Target, a BTB domain-containing protein from Panagrolaimus (possibly a single domain of it): MGSGMKEAVENRIYIDDFTFEAVKLVIEYLYERNIRNKINEENAYELLHFADKYDVRGLKHVLQDVLMQKITVPNVCMFANMSITSNAHELRECCICFLLKCVGKSVIADVQALDDEISCEVGRRSLL

Starting nanobody (VHH), numbered sequentially along the chain: EVQLVESGGGLVQAGGSLRLSCVASGITFNSDLMAWYRQPPGNERDWVATIIGRLTLYADSVKGRFTVSRDNAKNTLYLQMNSLEPEDTATYYCWDEINNIWGQGTLVTVSS

This is the structural model for those sequences.
């Protein structure tokens, strides 16, 4: 038996901009707070966008915390770009630091698609 | 200690307006989900409005007349009630989902 409030929220939250799957995860976060193992590369952008658009600060923090632990050479440019579009400042900083460690050591496949703000900051910090 | 304290209730004539406040004490006001409920005399507690960050949801009976908002710097949840009707007479409660706590309520009486 779920709470009457949870069902009322589920039945009334209808948002054209977001998939049913994303909204379901937001509701799970709000009532159960245990969505960390369900956050992945497929849903990360949409969840960050939701949290930014509606200023759901706890969700935004949880999302960044999870994603910062999942940064890899193949995904860092995607995560960095997400951090710009969704104003995810903690993730942005971690992506920049990760990219700086890659300079001269690893090939970053998608570097040409990297947001200009991130590219400029990595370039600037690499001269220090 | 976490407490919610509602205020702003009172007697108002039909068509009038009131703004209710719910002040959280002893905590940082960081719940992503807050709500207003009301209990009409002799009846069950009914859902009124929910706020999730900036997303607001309303019961059909109050949609267009009531506005929920929050000011995190003041640890305060608000309910602006316009175009009040006698059927809006109730004790109004706020609810913090994260801490699972209720305020003690503030009485709103709407006279004809």

All structures and changes in binding described here were computed, and none was checked by experiment.

## Mutant 1

Thr50→Lys, in CDR2 of the nanobody, was predicted to be harmful relative to the starting design, the initial baseline. Thr50 had only grazed the target's Met5 and Val9, and the mutant could not be placed reliably on the target. A long, charged side chain may have been a poor match for these nonpolar helix residues.

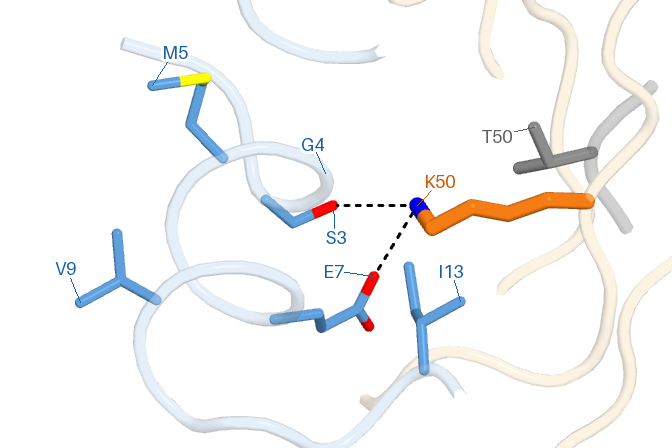
Thr50→Lys near target Met5 and Val9, with the old side chain in gray, the new one in orange and target residues in blue. Dashes in these pictures mark polar contacts in a single prediction; some don't hold up in repeat predictions, and the text doesn't count them.

## Mutant 2

Thr50→Val was predicted to be highly damaging, and no dependable binding geometry emerged. Valine is close to threonine in size and shape but has a methyl in place of the hydroxyl. The hydroxyl may therefore have mattered, although the light contacts with target Met5 and Val9 did not explain so large an effect.

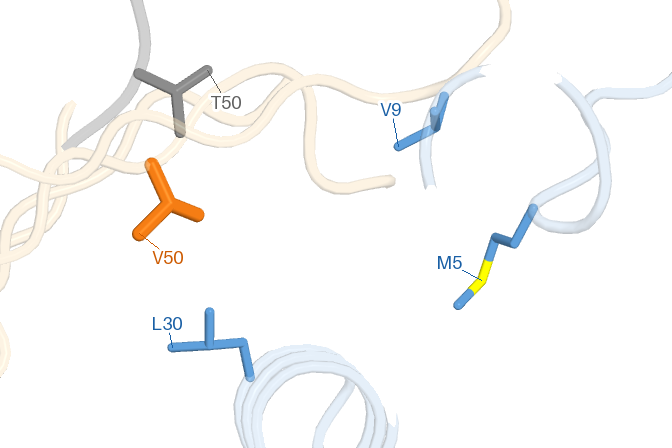
Thr50→Val beside target Met5, Val9 and Leu30.

## Mutant 3

Asp32→Ile/Thr50→Trp/Arg54→Tyr was predicted to weaken binding greatly, leaving the complex ill defined. In the baseline, Asp32 of CDR1 formed a salt bridge with target Arg33 and hydrogen bonds to Tyr29 and the backbone of Arg57 and Gly58, none of which an isoleucine side chain can make. Arg54 of CDR2 formed a salt bridge with target Asp55, packed against Tyr54 and shared a backbone hydrogen bond with it. Both charges were removed while bulk was added at position 50, so no single substitution could be blamed.

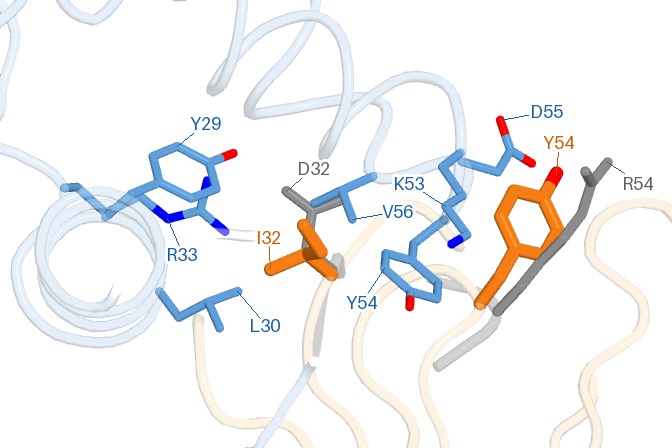
Asp32→Ile and Arg54→Tyr laid onto the baseline pose, near target Tyr29, Arg33, Tyr54 and Asp55.

## Mutant 4

A large loss of binding was predicted for Thr50→Arg, and the nanobody's position was again uncertain. Like lysine, arginine brought length and charge to a site bordered by target Met5 and Val9. Because valine had also fared badly, the site seemed to require something more specific than a small, uncharged residue.

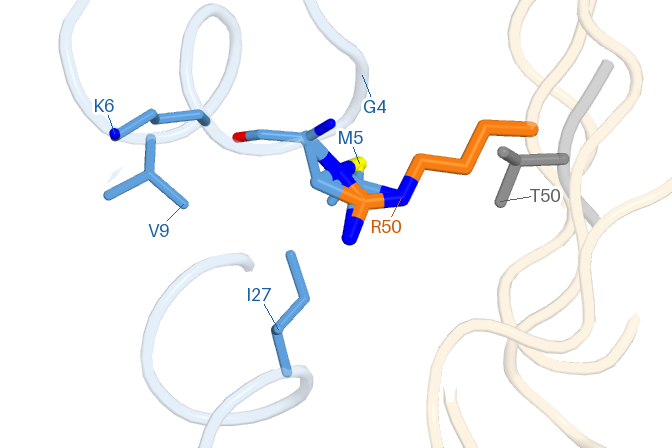
Thr50→Arg near target Gly4, Met5 and Val9.

## Mutant 5

Gly53→Asn/Leu55→Phe/Trp95→Phe was predicted to be very harmful and yielded no trustworthy model of the complex. In CDR2, Gly53 had just brushed target Tyr54, Asp55 and Val56, while Leu55 had packed against Ile13 and Tyr54. Trp95 of CDR3 had rested on target Met5. Crowding in CDR2 and a smaller ring against Met5 were both plausible causes, but they could not be separated.

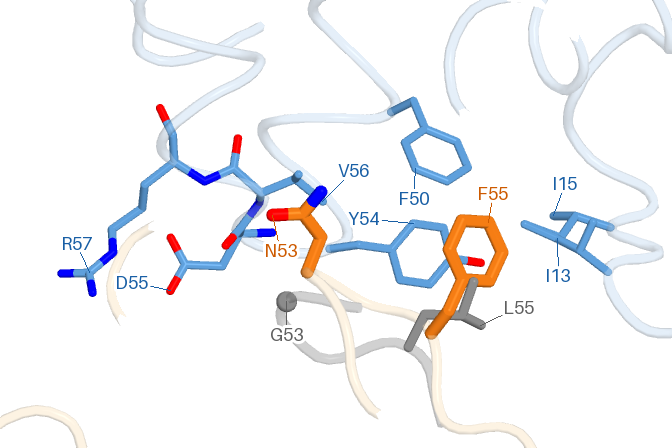
Leu55→Phe and Gly53→Asn laid onto the baseline pose, near target Ile13, Tyr54, Asp55 and Val56.

## Mutant 6

The CDR1 substitutions Phe29→Gln/Asp32→Ile/Ala35→Tyr were predicted to weaken binding sharply, and no convincing pose was obtained. Phe29 had made no consistent target contact, whereas Ala35 had packed against target Met5, where a tyrosine might not fit. As in mutant 3, the Asp32 carboxylate was lost. This was consistent with an important role for its polar bonds, though neither mutant tested it alone.

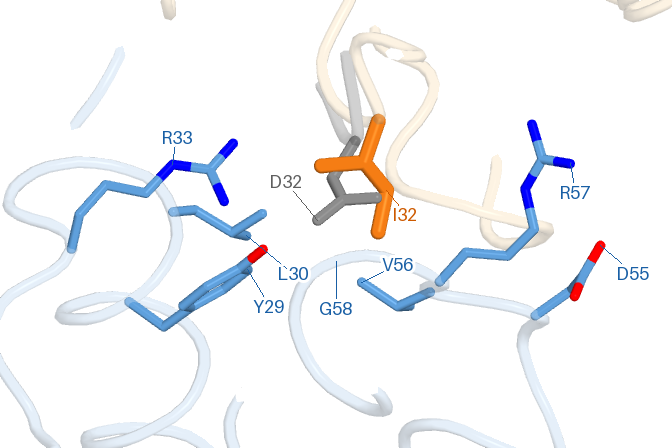
Asp32→Ile laid onto the baseline pose, among target Tyr29, Arg33, Arg57 and Gly58.

## Mutant 7

Glu97→Arg, in CDR3, was predicted to be advantageous, and the mutant became the baseline. Glutamate had made only marginal contact with target Leu30 and Tyr31, whereas arginine packed against Tyr31 and hydrogen-bonded to its backbone. Arginine is long and, unlike glutamate, can donate hydrogen bonds to the carbonyls exposed at the end of a helix, which may explain the gain. The nanobody's Asp32 and Arg54 also acquired hydrogen bonds to the backbone of target Leu59 and Lys53, respectively.

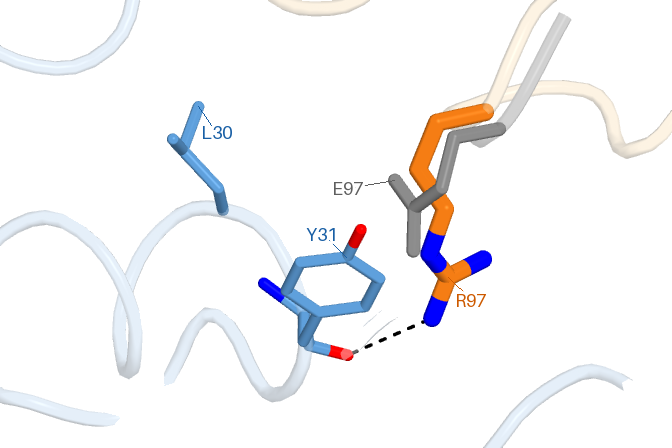
Glu97→Arg beside target Leu30 and Tyr31.

## Mutant 8

Ile98→Asp, also in CDR3, was predicted to be tolerated, with essentially no change in binding. Ile98 had no persistent target contact in this baseline. Aspartate packed against target Arg33, formed a salt bridge with it and added a hydrogen bond through its own backbone. The cost of stripping water from the charged groups may have offset these interactions. The substitution was not carried forward from this mutant.

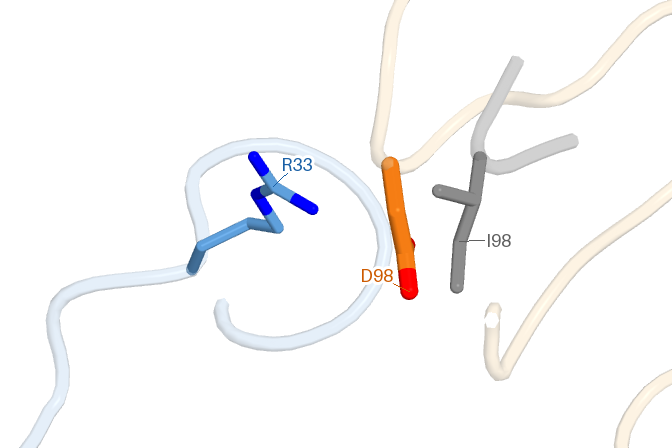
Ile98→Asp next to target Arg33.

## Mutant 9

Arg97→Tyr was predicted to be severely damaging. Tyrosine still packed against target Tyr31 but did not keep the hydrogen bond to its backbone, instead contacting Met5 and Lys6 and bonding to the Lys6 backbone. The nanobody shifted, and its Leu55 reached target Ile15 and Phe50 while its Trp102 reached Met1. However, its Asp32 lost hydrogen bonds to target Tyr29 and Leu59, and its Leu33 left Leu30. The new packing apparently did not make up for the disruption around CDR1.

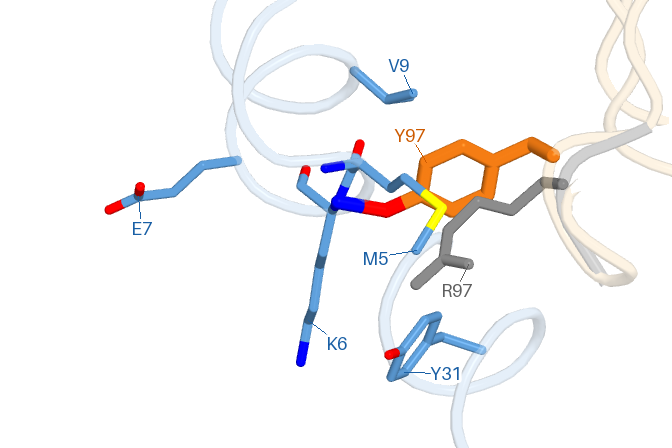
Arg97→Tyr near target Met5, Lys6 and Tyr31, with the baseline nanobody laid onto the new pose.

## Mutant 10

Binding was predicted to weaken markedly with Arg97→Ile, which had no well-defined placement on the target. The short, branched isoleucine side chain could not reproduce the hydrogen bond to the backbone of target Tyr31. Together with the glutamate and tyrosine results, this suggested that position 97 benefited from a long, flexible hydrogen-bond donor.

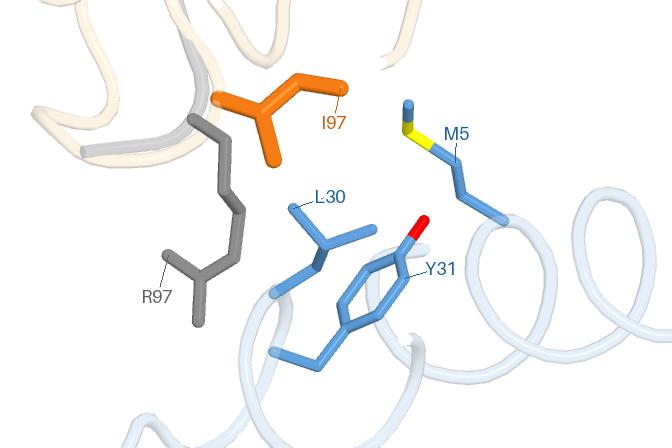
Arg97→Ile laid onto the baseline pose, near target Met5, Leu30 and Tyr31.

## Mutant 11

Gly53→Ser/Leu55→Pro/Trp95→Arg was predicted to be highly harmful, and the binding mode was unresolved. In the baseline, Leu55 packed against target Tyr54, Gly53 lightly touched Tyr54 and Asp55, and Trp95 skimmed Met5. Serine and proline may both have restricted the CDR2 backbone, and arginine introduced a charge near a nonpolar residue. Their individual effects were unknown.

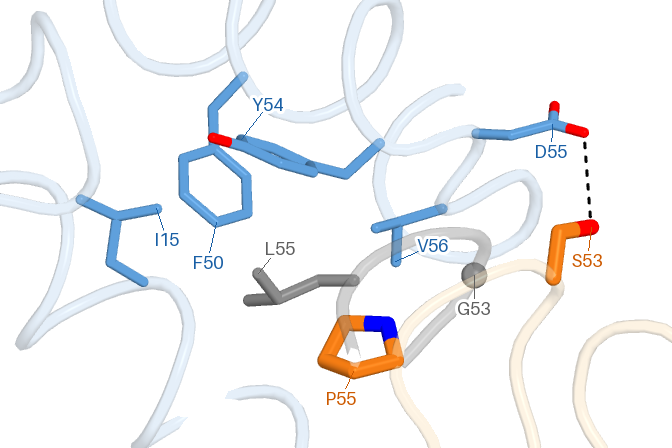
Leu55→Pro and Gly53→Ser near target Phe50, Tyr54 and Asp55.

## Mutant 12

Ile52→Leu/Ile98→Asp/Asn100→Asp was predicted to strengthen binding, and all three substitutions entered the baseline. In CDR2, Ile52 had packed against target Val9, Leu30 and Val56. Leucine, which branches farther from the backbone, kept Val56 and exchanged the others for the aromatic Tyr29 and Phe50. The nanobody's Leu55 also reached Phe50.

In CDR3, Asp98 packed against target Arg33 and formed a salt bridge with it, while position 100 had no stable target contact before or after. Arg97 moved from target Tyr31 to pack against Arg33 and bond to the Tyr29 backbone. Since Ile98→Asp alone had been neutral, the gain probably involved at least one of the other substitutions.

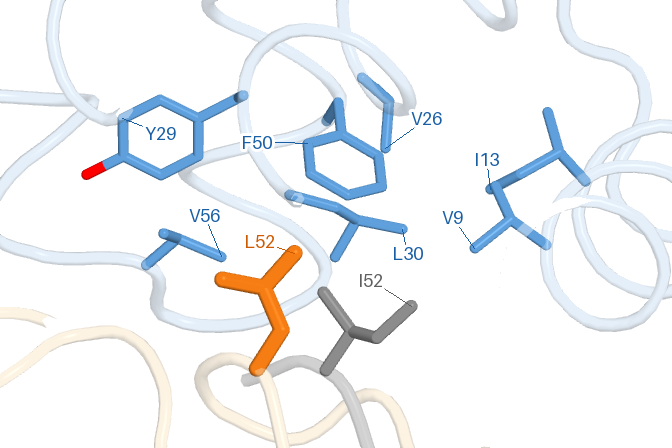
Ile52→Leu among target Val9, Tyr29, Leu30, Phe50 and Val56.

## Mutant 13

The reversion Asp98→Ile was predicted to be harmful. The salt bridge and packing with target Arg33 disappeared, and isoleucine only grazed Leu30. The nanobody's Leu52 moved from target Tyr29 and Phe50 to Leu30, and its Leu55 lost Phe50, although Leu33 and Trp95 gained contact with target Met5. Aspartate thus contributed in this background despite being neutral in mutant 8, perhaps by holding the nanobody where Leu52 could reach the aromatic residues.

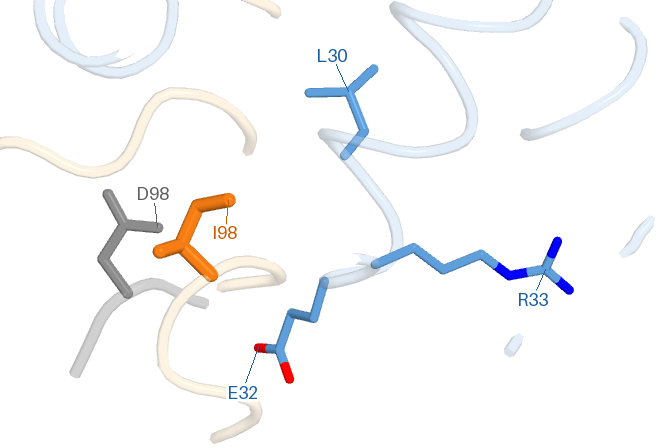
Asp98→Ile near target Leu30, Glu32 and Arg33.

## Mutant 14

Leu57→Asp, in CDR2, was predicted to weaken binding substantially. Leucine had packed against Ala8 and Val9 on a target helix, and aspartate retained only Ala8. The nanobody's framework residue Trp47 lost target Gly4 and Met5, and its Leu52 traded Tyr29 for Leu30. A short, charged side chain probably covered this nonpolar surface poorly and loosened the neighbouring packing.

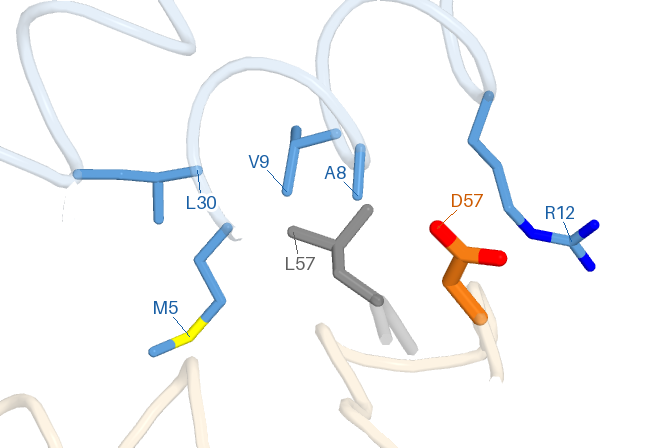
Leu57→Asp beside target Ala8, Val9 and Arg12.

## Mutant 15

Leu57→Phe was predicted to be strongly damaging. Phenylalanine kept target Ala8 and Val9 and also reached Arg12, and the nanobody's Arg97 regained its bond to the Tyr31 backbone. Its Leu52, however, left target Tyr29 and Phe50 for Leu30, and its Asp32 no longer packed against Tyr29. The larger ring may have displaced these contacts, suggesting that position 57 needed the right size as well as hydrophobicity.

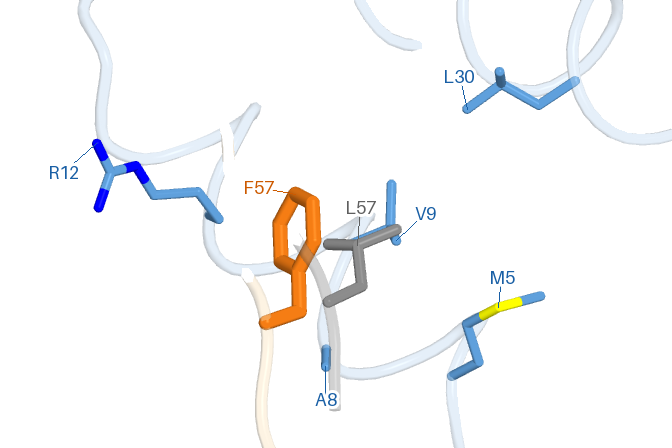
Leu57→Phe against target Ala8, Val9 and Arg12.

## Mutant 16

For Gly53→Arg, a large reduction in binding was predicted, and the complex could not be modelled with confidence. Glycine had lain close to target Tyr54, Asp55 and Val56 while hardly touching them. The nearby acidic Asp55 brought no evident benefit to arginine. There may have been no room for a side chain, or the loop may have needed a backbone conformation that favors glycine.

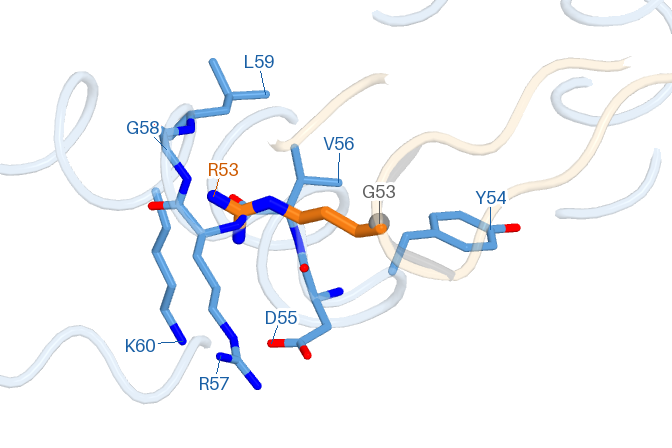
Gly53→Arg laid onto the baseline pose, near target Tyr54, Asp55 and Val56.

## Mutant 17

Leu55→Val/Leu57→Met/Asp98→Val was predicted to be very damaging. The shorter Val55 kept target Arg12 and Tyr54 but lost Phe50, while Met57 added Arg12 to the existing contacts with Ala8 and Val9. Val98 packed against target Arg33 and bonded to it through the backbone, but could not form the salt bridge. Much as in mutant 13, the nanobody's Leu52 left target Tyr29 and Phe50 for Leu30, and its Leu33 and Trp95 gained Met5. Its Arg97 also lost the bond to the Tyr29 backbone. Removing Asp98 probably contributed, but its share was not isolated.

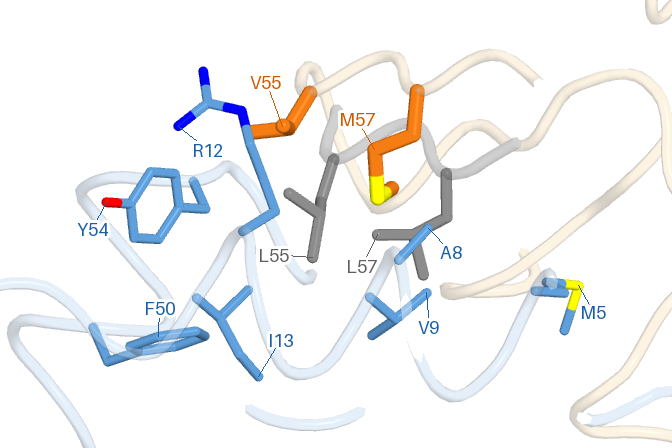
Leu57→Met and Leu55→Val near target Ala8, Val9, Arg12, Phe50 and Tyr54.

## Mutant 18

Gly53→Phe was predicted to weaken binding severely, with no reliable orientation on the target. A neutral aromatic ring was thus accepted no better than arginine beside target Tyr54, Asp55 and Val56. Along with the asparagine and serine combinations, this pointed to a constraint on space or backbone shape, regardless of charge.

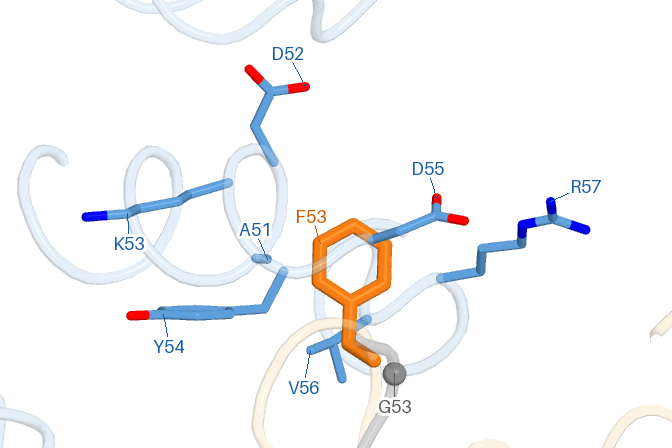
Gly53→Phe laid onto the baseline pose, near target Tyr54, Asp55 and Val56.

## Mutant 19

Leu52→Phe/Leu55→Ile/Leu57→Met was predicted to be highly harmful. The nanobody adopted a different pose, leaving the target surface around Val9, Tyr29, Phe50 and Tyr54 that these leucines had covered. Phe52 now packed against target Met68, Glu93, Cys94 and Cys97, Ile55 against Glu90 and Glu93, and Met57 against His61, Asp65 and Met68. All three replacements were hydrophobic, so the original fit probably depended on side-chain shape.

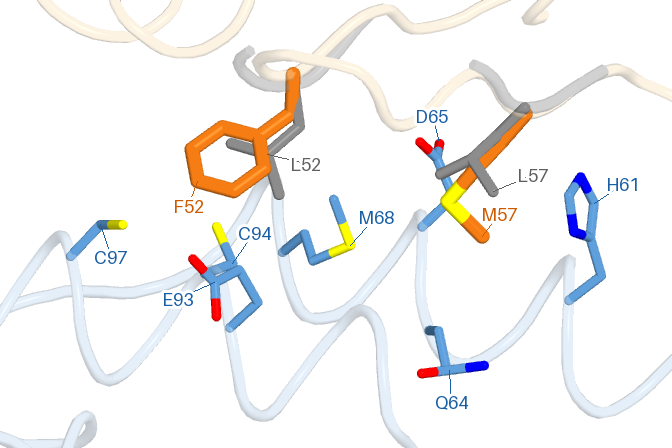
Leu52→Phe and Leu57→Met near target His61, Asp65, Met68, Glu93 and Cys94, with the baseline nanobody laid onto the new pose.

## Final design and target preferences

The best design was mutant 12, which carried Ile52→Leu/Glu97→Arg/Ile98→Asp/Asn100→Asp. It was predicted to bind far better than the starting nanobody, although its modelled interface was only moderately certain.

Final sequence: EVQLVESGGGLVQAGGSLRLSCVASGITFNSDLMAWYRQPPGNERDWVATILGRLTLYADSVKGRFTVSRDNAKNTLYLQMNSLEPEDTATYYCWDRDNDIWGQGTLVTVSS

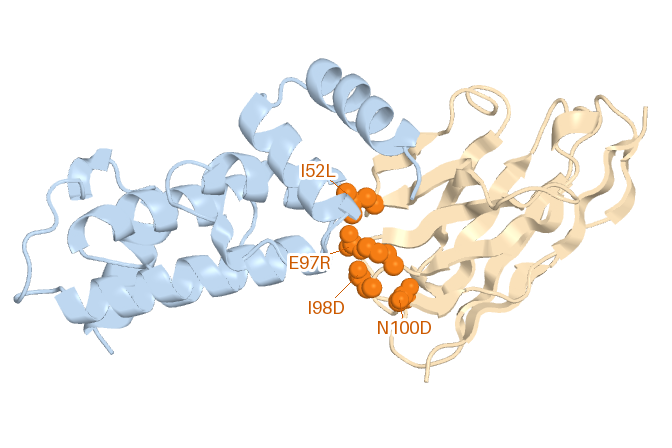
The final complex, with the target in pale blue, the nanobody in pale orange and side chains that differ from the start as orange spheres.

The predictions favored a closely fitted hydrophobic patch built around the nanobody's CDR2 leucines. Leu52 lay against target Tyr29, Phe50 and Val56, Leu55 against Arg12, Phe50 and Tyr54, and Leu57 against Ala8 and Val9. The nanobody's Leu33 extended this patch to target Leu30, and its Trp47 and Thr50 to Met5.

Around the patch, the predictions favored polar groups with specific partners. Asp32 hydrogen-bonded to target Tyr29 and the backbone of Arg57 to Leu59, and Arg54 paired its backbone with that of target Tyr54. In CDR3, a long donor, Arg97, reached the backbone of target Tyr29 and Leu30, while the acidic Asp98 paired with Arg33 and was helpful once Leu52 and Asp100 were present.

The predictions disfavored every tested replacement of the nanobody's Thr50 and Gly53, an acidic or aromatic residue at 57, tyrosine or isoleucine at 97, and reshaping the CDR2 leucines together. They also supported keeping Asp32, Arg54, Leu55 and Trp95, though these were changed only in combinations. Added contacts were not enough when the modelled interactions around target Tyr29 were lost in exchange.